A loop valine, surrounded by several binder side chains, is the most distinctive residue of this site on the target, the ascorbate-specific phosphotransferase enzyme IIB component from Bacillota. The binder is a 79-residue helical miniprotein. All structures and outcomes here are model predictions, not experimental results.

Target sequence: MNIMTVCGMGMGSSLILKMNVDDILKKNGIKADVEACDLGSVNGKATDLVITTYELKSQIEDKGFNVVYVHNVVDKKSIEEIVLEAINNLNK

Starting binder: SRYLKILREKYGDQADIIIGEFFELAVQNPEIYLNEDIIKDNKILAMIFIERGEEFFKGSPEDFEKYLKLKEFYEKVLN

That valine is target V74. In the starting design, binder residues F22, Y33, I38 and N42 gather around it, and binder D41 holds target K76. Along a target helix, M19 meets binder L7, Y11 and L45, while target L15 meets binder Q14, I17 and I18. Binder E21 covers target G12 and I16 and hydrogen-bonds to target S13.

Each round modifies the baseline, the best design so far. Residues belong to the binder unless marked as the target's.

## Round 1: Helix 2

Bearing E21D + F22Y + E24R, the binder is predicted to bind the target less strongly. The shorter D21 hydrogen-bonds to the backbone of target G12 but lets go of target S13 and I16. Y22 leaves target V74 and only grazes target I16, while position 24 has no stable contact either way. Lost packing at 21 or 22 may be responsible, and the starting design remains the baseline.

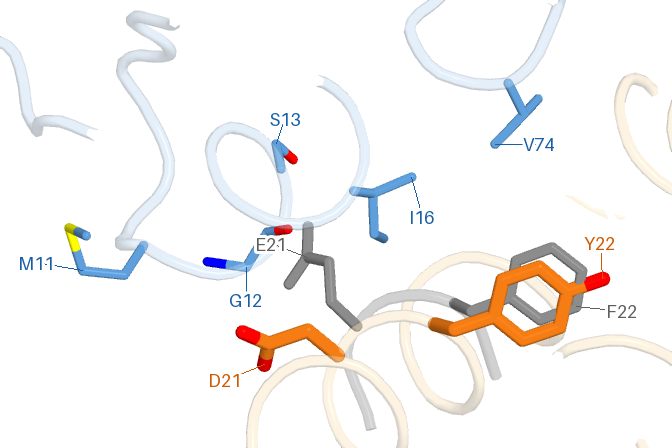
E21D and F22Y near target G12, S13, I16 and V74, with old side chains gray, new ones orange and target residues blue. Each close-up shows one of several predicted models, with close polar atoms joined by dashes; the description keeps to bonds found in a majority of the models.

## Round 2: Helix 2 and the following loop

I18W + E21T + I32L, applied to this binder, yields a far looser predicted binder and is dropped. In the baseline, I18 rests on target L15, E21 bonds to target S13 and I32 brushes target V74. The variant cannot be placed reliably, so crowding by the bulky tryptophan is only one possible cause.

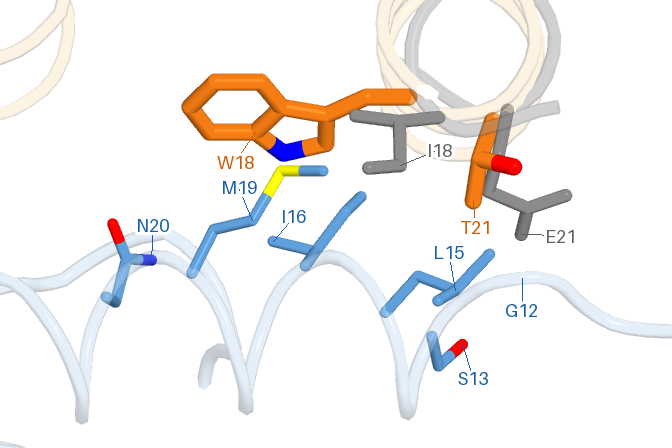
E21T and I18W with target G12, S13, L15, I16 and M19.

## Round 3: The loop tyrosine

Predicted binding by the Y33I variant surpasses that of the baseline. Both side chains lie against target V74, but the compact, aliphatic isoleucine may fit it better and let the loop settle. I32 gains a backbone hydrogen bond to target N72, D41 a salt bridge with target K77, and E21 packing against target S13, although N42 loses its bond to target N20. Y33I is carried forward.

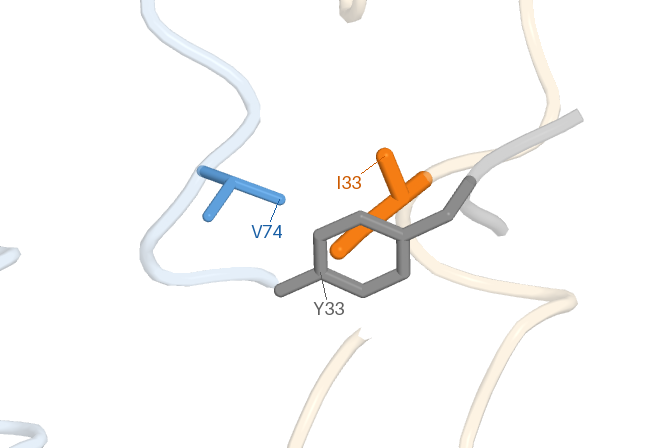
Y33I beside target V74.

## Round 4: Charge on helix 3

If the binder takes on D37K, its engagement with the target will likely be impaired. D37 only skims target K77, whereas K37 lies against it, and the salt bridge from D41 to that lysine disappears. Bringing two positive charges together plausibly accounts for the cost. D37 stays.

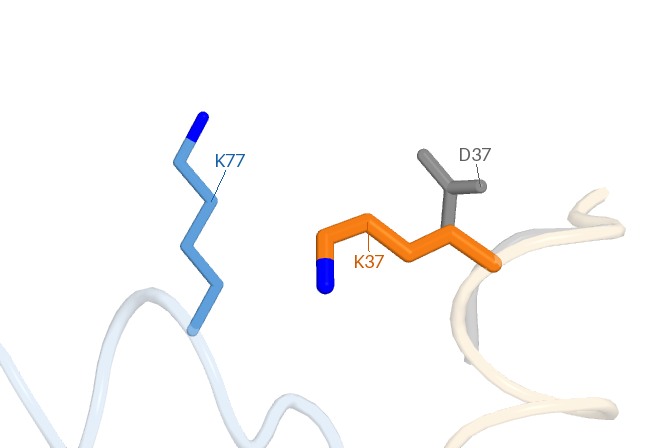
D37K beside target K77.

## Round 5: Leucine at 21

For E21L, the predicted call is worse. Leucine keeps the contact with target G12 but gives up target S13 and I16, and Q14 comes away from target L15. A branched, nonpolar side chain may suit this spot less well than a long one with a polar tip. The baseline is unchanged.

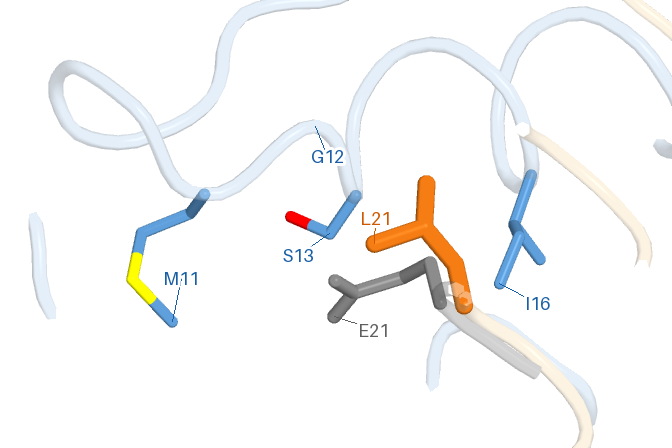
E21L with target M11, G12, S13 and I16.

## Round 6: A longer acid at 37

D37E likely leaves complex formation about where it is. Glutamate keeps both the negative charge and the glancing contact with target K77. The salt bridge from D41 is lost here too, which suggests that the penalty for D37K comes from the added positive charge more than from the missing bridge. D37E is not adopted.

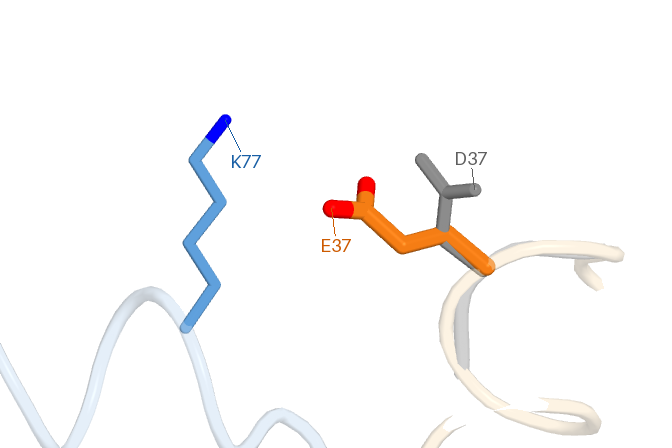
D37E beside target K77.

## Round 7: Two isoleucines and an asparagine

With I17N + I38N + N42A, the binder is expected to bind far less strongly, and the set is discarded. The asparagines replace hydrophobic side chains, I17 on target L15 and I38 on target V74 and D75. Alanine cannot make the hydrogen bond from N42 to the backbone of target V74. Any of these could matter, but no dependable bound structure emerges to distinguish them.

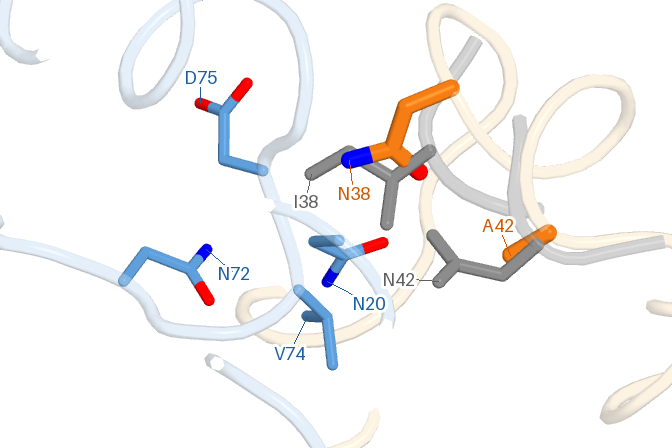
I38N and N42A, laid onto the earlier design's pose, with target N20, N72, V74 and D75.

## Round 8: Hydrogen-bonding positions

Y11V + D41Q + N42V yields a much looser binder in the prediction, with no trustworthy pose. Valine lacks the groups that bond Y11 to target D22 and N42 to the backbone of target V74, and it offers target M19 less surface than tyrosine. Glutamine removes the charge facing target K77. These effects are not separated, and the baseline stands.

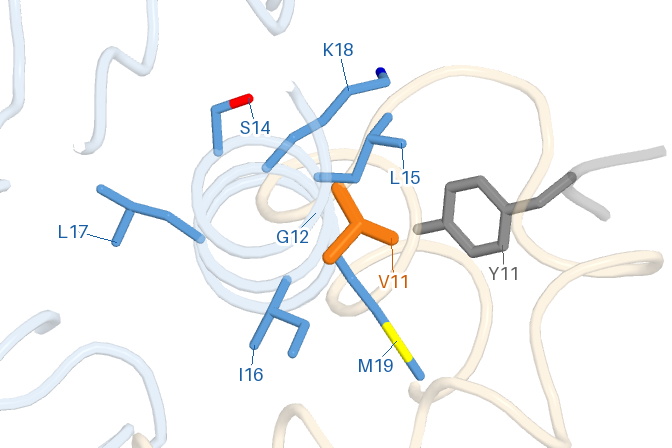
Y11V, laid onto the earlier design's pose, with target L15, I16, K18 and M19.

## Round 9: Helices 1 and 2

Computed binding by the L7P + F22Y + L25V variant resembles that of the baseline. P7 loses target M19, Y22 only brushes target I16 and V74, and the light contact at 25 shifts from target V73 to V74. E21 also stops packing against target S13. New packing by Y11 on target K18 and by I32 on target N72 and V74 may compensate, even though proline usually strains a helix. None of the three is kept.

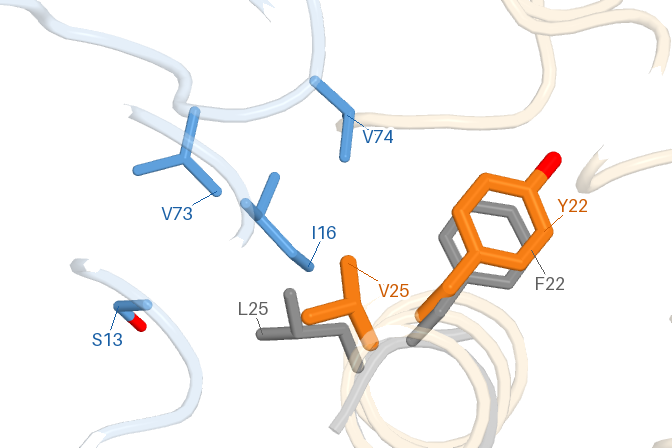
F22Y and L25V with target S13, I16, V73 and V74.

## Round 10: Positions 10, 20 and 21

If the binder takes on K10R + G20S + E21Q, its engagement will likely be enhanced. R10 keeps the salt bridge to target D23, and S20, like the glycine, has no lasting contact. Q21 still covers target G12 and I16 but releases target S13.

The contacts do not explain the gain. Arginine may pair better with the acid, serine may stiffen helix 2, or a neutral amide may be easier to bury than a carboxylate. All three enter the baseline.

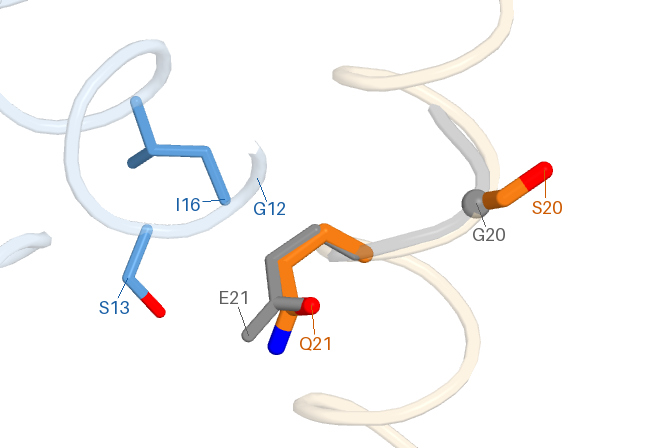
E21Q and G20S with target G12, S13 and I16.

## Round 11: An amide at 41

The predicted call on D41Q is no real difference. At this helix 3 position, glutamine keeps the backbone hydrogen bond and packing with target K76. It trades the salt bridge for packing on target K77 and hydrogen bonds to the backbone of both lysines, apparently an even exchange. D41 stays.

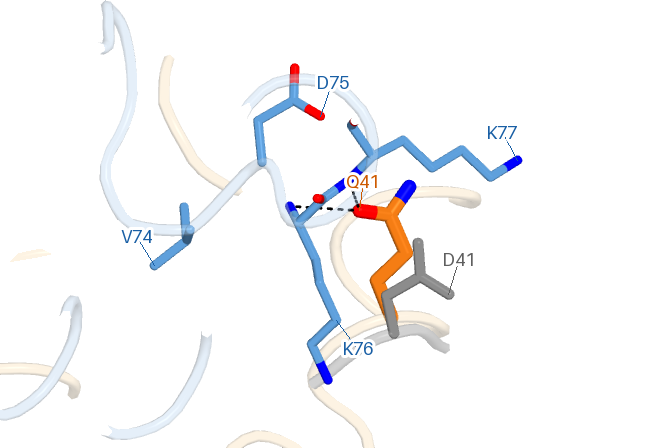
D41Q with target V74, D75, K76 and K77.

## Round 12: Helices 2 and 3

Q21V + F22I + D41E likely disfavors complex formation by a wide margin and is not kept. V21 still meets target G12 and I16, but I22 leaves target V74 for target I16, which I18 now also touches. E41 lies against target K77 without a salt bridge. Uncovering the target valine may contribute, as may two adjacent beta-branched residues in a helix, though neither cause is isolated.

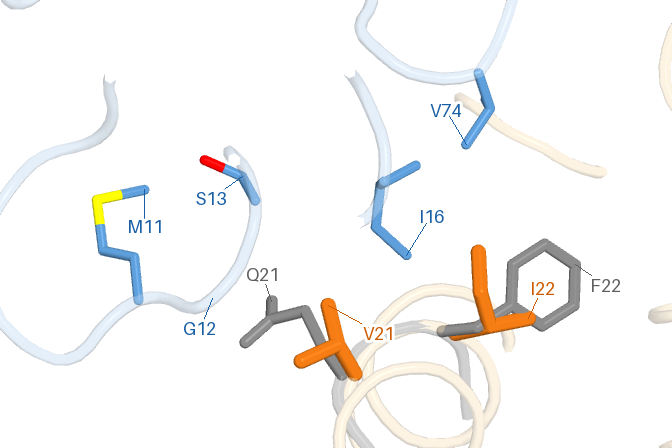
Q21V and F22I with target G12, S13, I16 and V74.

## Round 13: Positions 11, 25 and 32

Bearing Y11E + L25K + I32L, the binder is modelled as binding far less strongly. E11 retains target M19 but loses the hydrogen bond to target D22, which it may repel. K25 brings a charge against nonpolar target V73. Q21 loses target I16 and D41 its salt bridge, and added contacts from L32 to target N72 and from R10 to target M19 apparently do not compensate. The baseline holds.

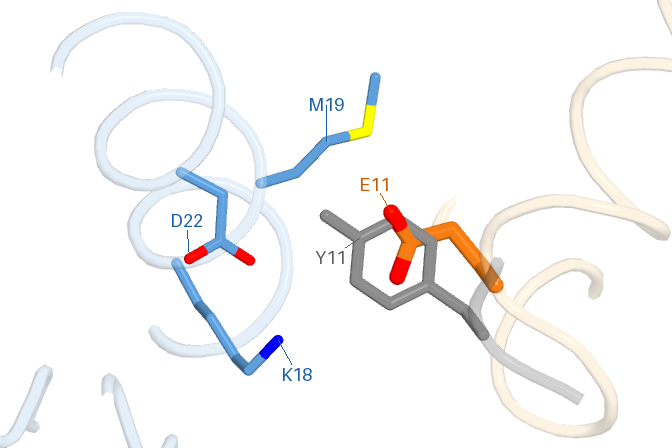
Y11E with target K18, M19 and D22.

## Round 14: Serine in the loop

I32S yields a binder predicted to be roughly equivalent to the baseline. The hydrogen bond to target N72 comes from the binder's backbone and survives the change, which probably explains why a small polar side chain serves as well. I32 is retained.

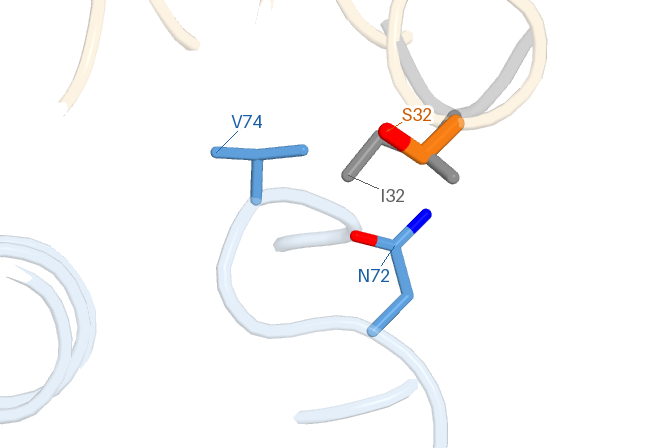
I32S with target N72 and V74.

## Round 15: Charges on helices 1 and 2

Predicted binding by the R10D + Q14R + L25R variant trails far behind the baseline, which stays. D10 puts an acid where arginine pairs with target D23, and the new arginines replace residues beside hydrophobic target L15 and V73. Repulsion and charge burial are reasonable suspects, but the variant's placement is too uncertain to assign contacts.

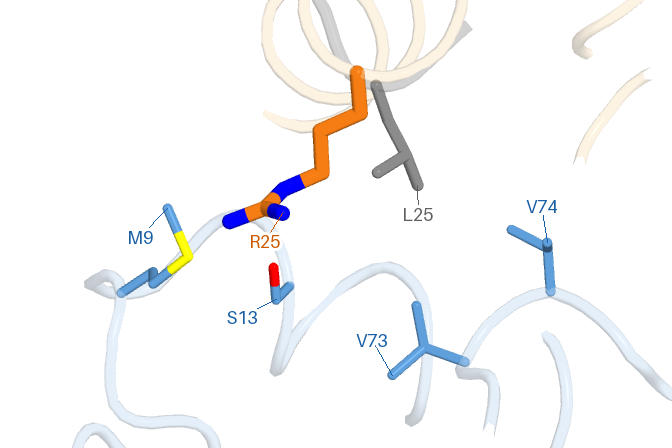
L25R, laid onto the earlier design's pose, with target M9, S13, V73 and V74.

## Round 16: An aromatic at 25

If the binder takes on L25Y, its engagement will likely be severely impaired. Leucine hardly reaches target V73, whereas tyrosine presses on target V73 and V74. Q21 gains bonds to the backbone of target L15 and I16, but F22 loses target V74, I38 loses target D75, and I32 swaps its hydrogen bond to target N72 for packing. The large ring seems to displace its neighbors, and L25 stays.

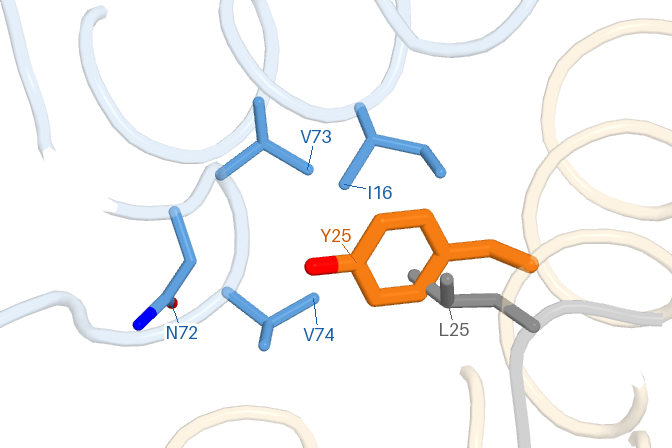
L25Y with target I16, N72, V73 and V74.

## Round 17: Proline in the loop

For I33P, the computed call is worse. Proline gives up target V74 and only grazes target N72. L34 moves onto the valine, but the backbone hydrogen bond from I32 to target N72 is lost, suggesting that proline's rigid ring reshapes the loop. I33 remains.

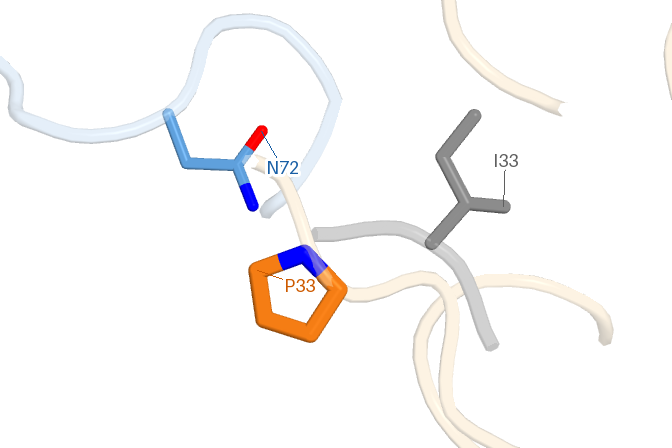
I33P beside target N72, with the old binder laid onto the new pose.

## Round 18: Positions 10, 17 and 32

R10I + I17T + I32E likely disfavors complex formation. T17 still rests on target L15, and E32 keeps the backbone bond to target N72, but I10 has no stable partner. The missing salt bridge to target D23 is the most visible explanation, although the other substitutions may contribute. None is carried forward.

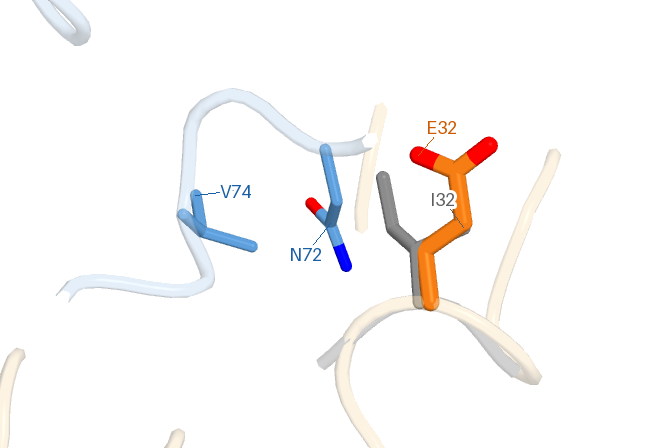
I32E with target N72 and V74.

## Round 19: Helices 2, 3 and 4

With Q21E + D37E + M47A, the binder is predicted to bind less strongly, so the baseline stays. E21 regains its packing and hydrogen bond with target S13, E37 still skims target K77, and D41 loses its salt bridge. Position 47 has no steady contact in either form. Since D37E alone is about neutral in round 6, the restored charge at 21 or lost internal packing at 47 is the likelier cause.

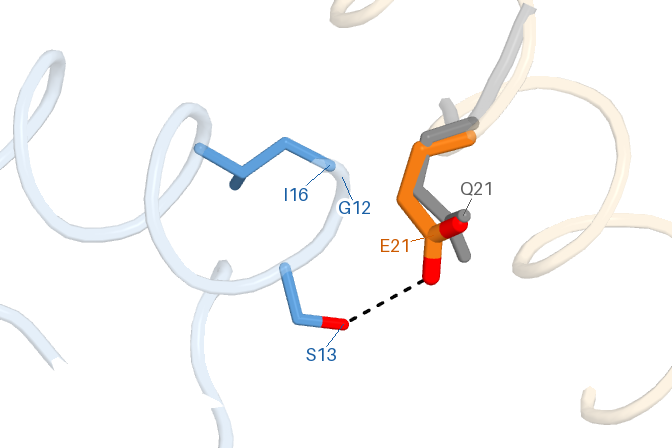
Q21E with target G12, S13 and I16.

## The resulting design

The best design comes from round 10 and carries K10R + G20S + E21Q + Y33I. It is predicted to bind far better than the start, with a confidently modelled interface.

Final binder: SRYLKILRERYGDQADIIISQFFELAVQNPEIILNEDIIKDNKILAMIFIERGEEFFKGSPEDFEKYLKLKEFYEKVLN

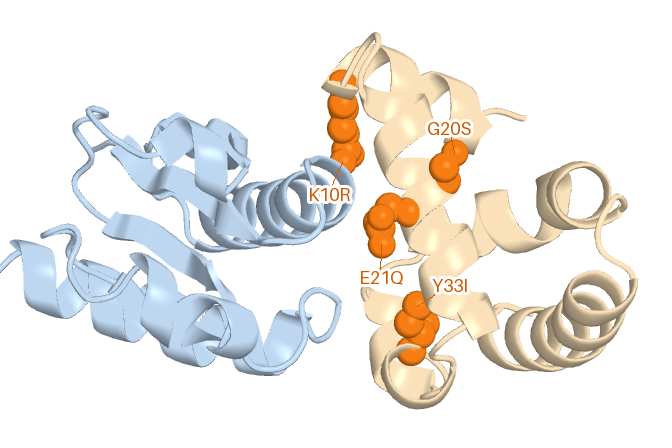
The whole final complex, with the target pale blue, the binder pale orange and side chains that differ from the start as orange spheres.

## What this target wants

The predictions favor closely fitted hydrophobic side chains around target V74: phenylalanine at 22 and isoleucine at 33 and 38, with Y33I the only improvement isolated to one substitution. N42 and the backbone of residue 32 add hydrogen bonds to the same target loop. Position 32 tolerates serine, and position 41 can face target K76 and K77 with either aspartate or glutamine.

Along the target helix, the favored design covers target L15 with Q14, I17 and I18, and target M19 with L7, Y11 and L45. It pairs Y11 with target D22, a positive residue at 10 with target D23, and glutamine at 21 with target G12 and I16. Most of the evidence on this side comes from combined substitutions and is less certain.

The predictions argue against tyrosine at 25, proline at 33, lysine at 37 and leucine at 21. They also disfavor combinations that put acids opposite target D22 or D23, place charges against target V73, or remove N42 along with other interface side chains.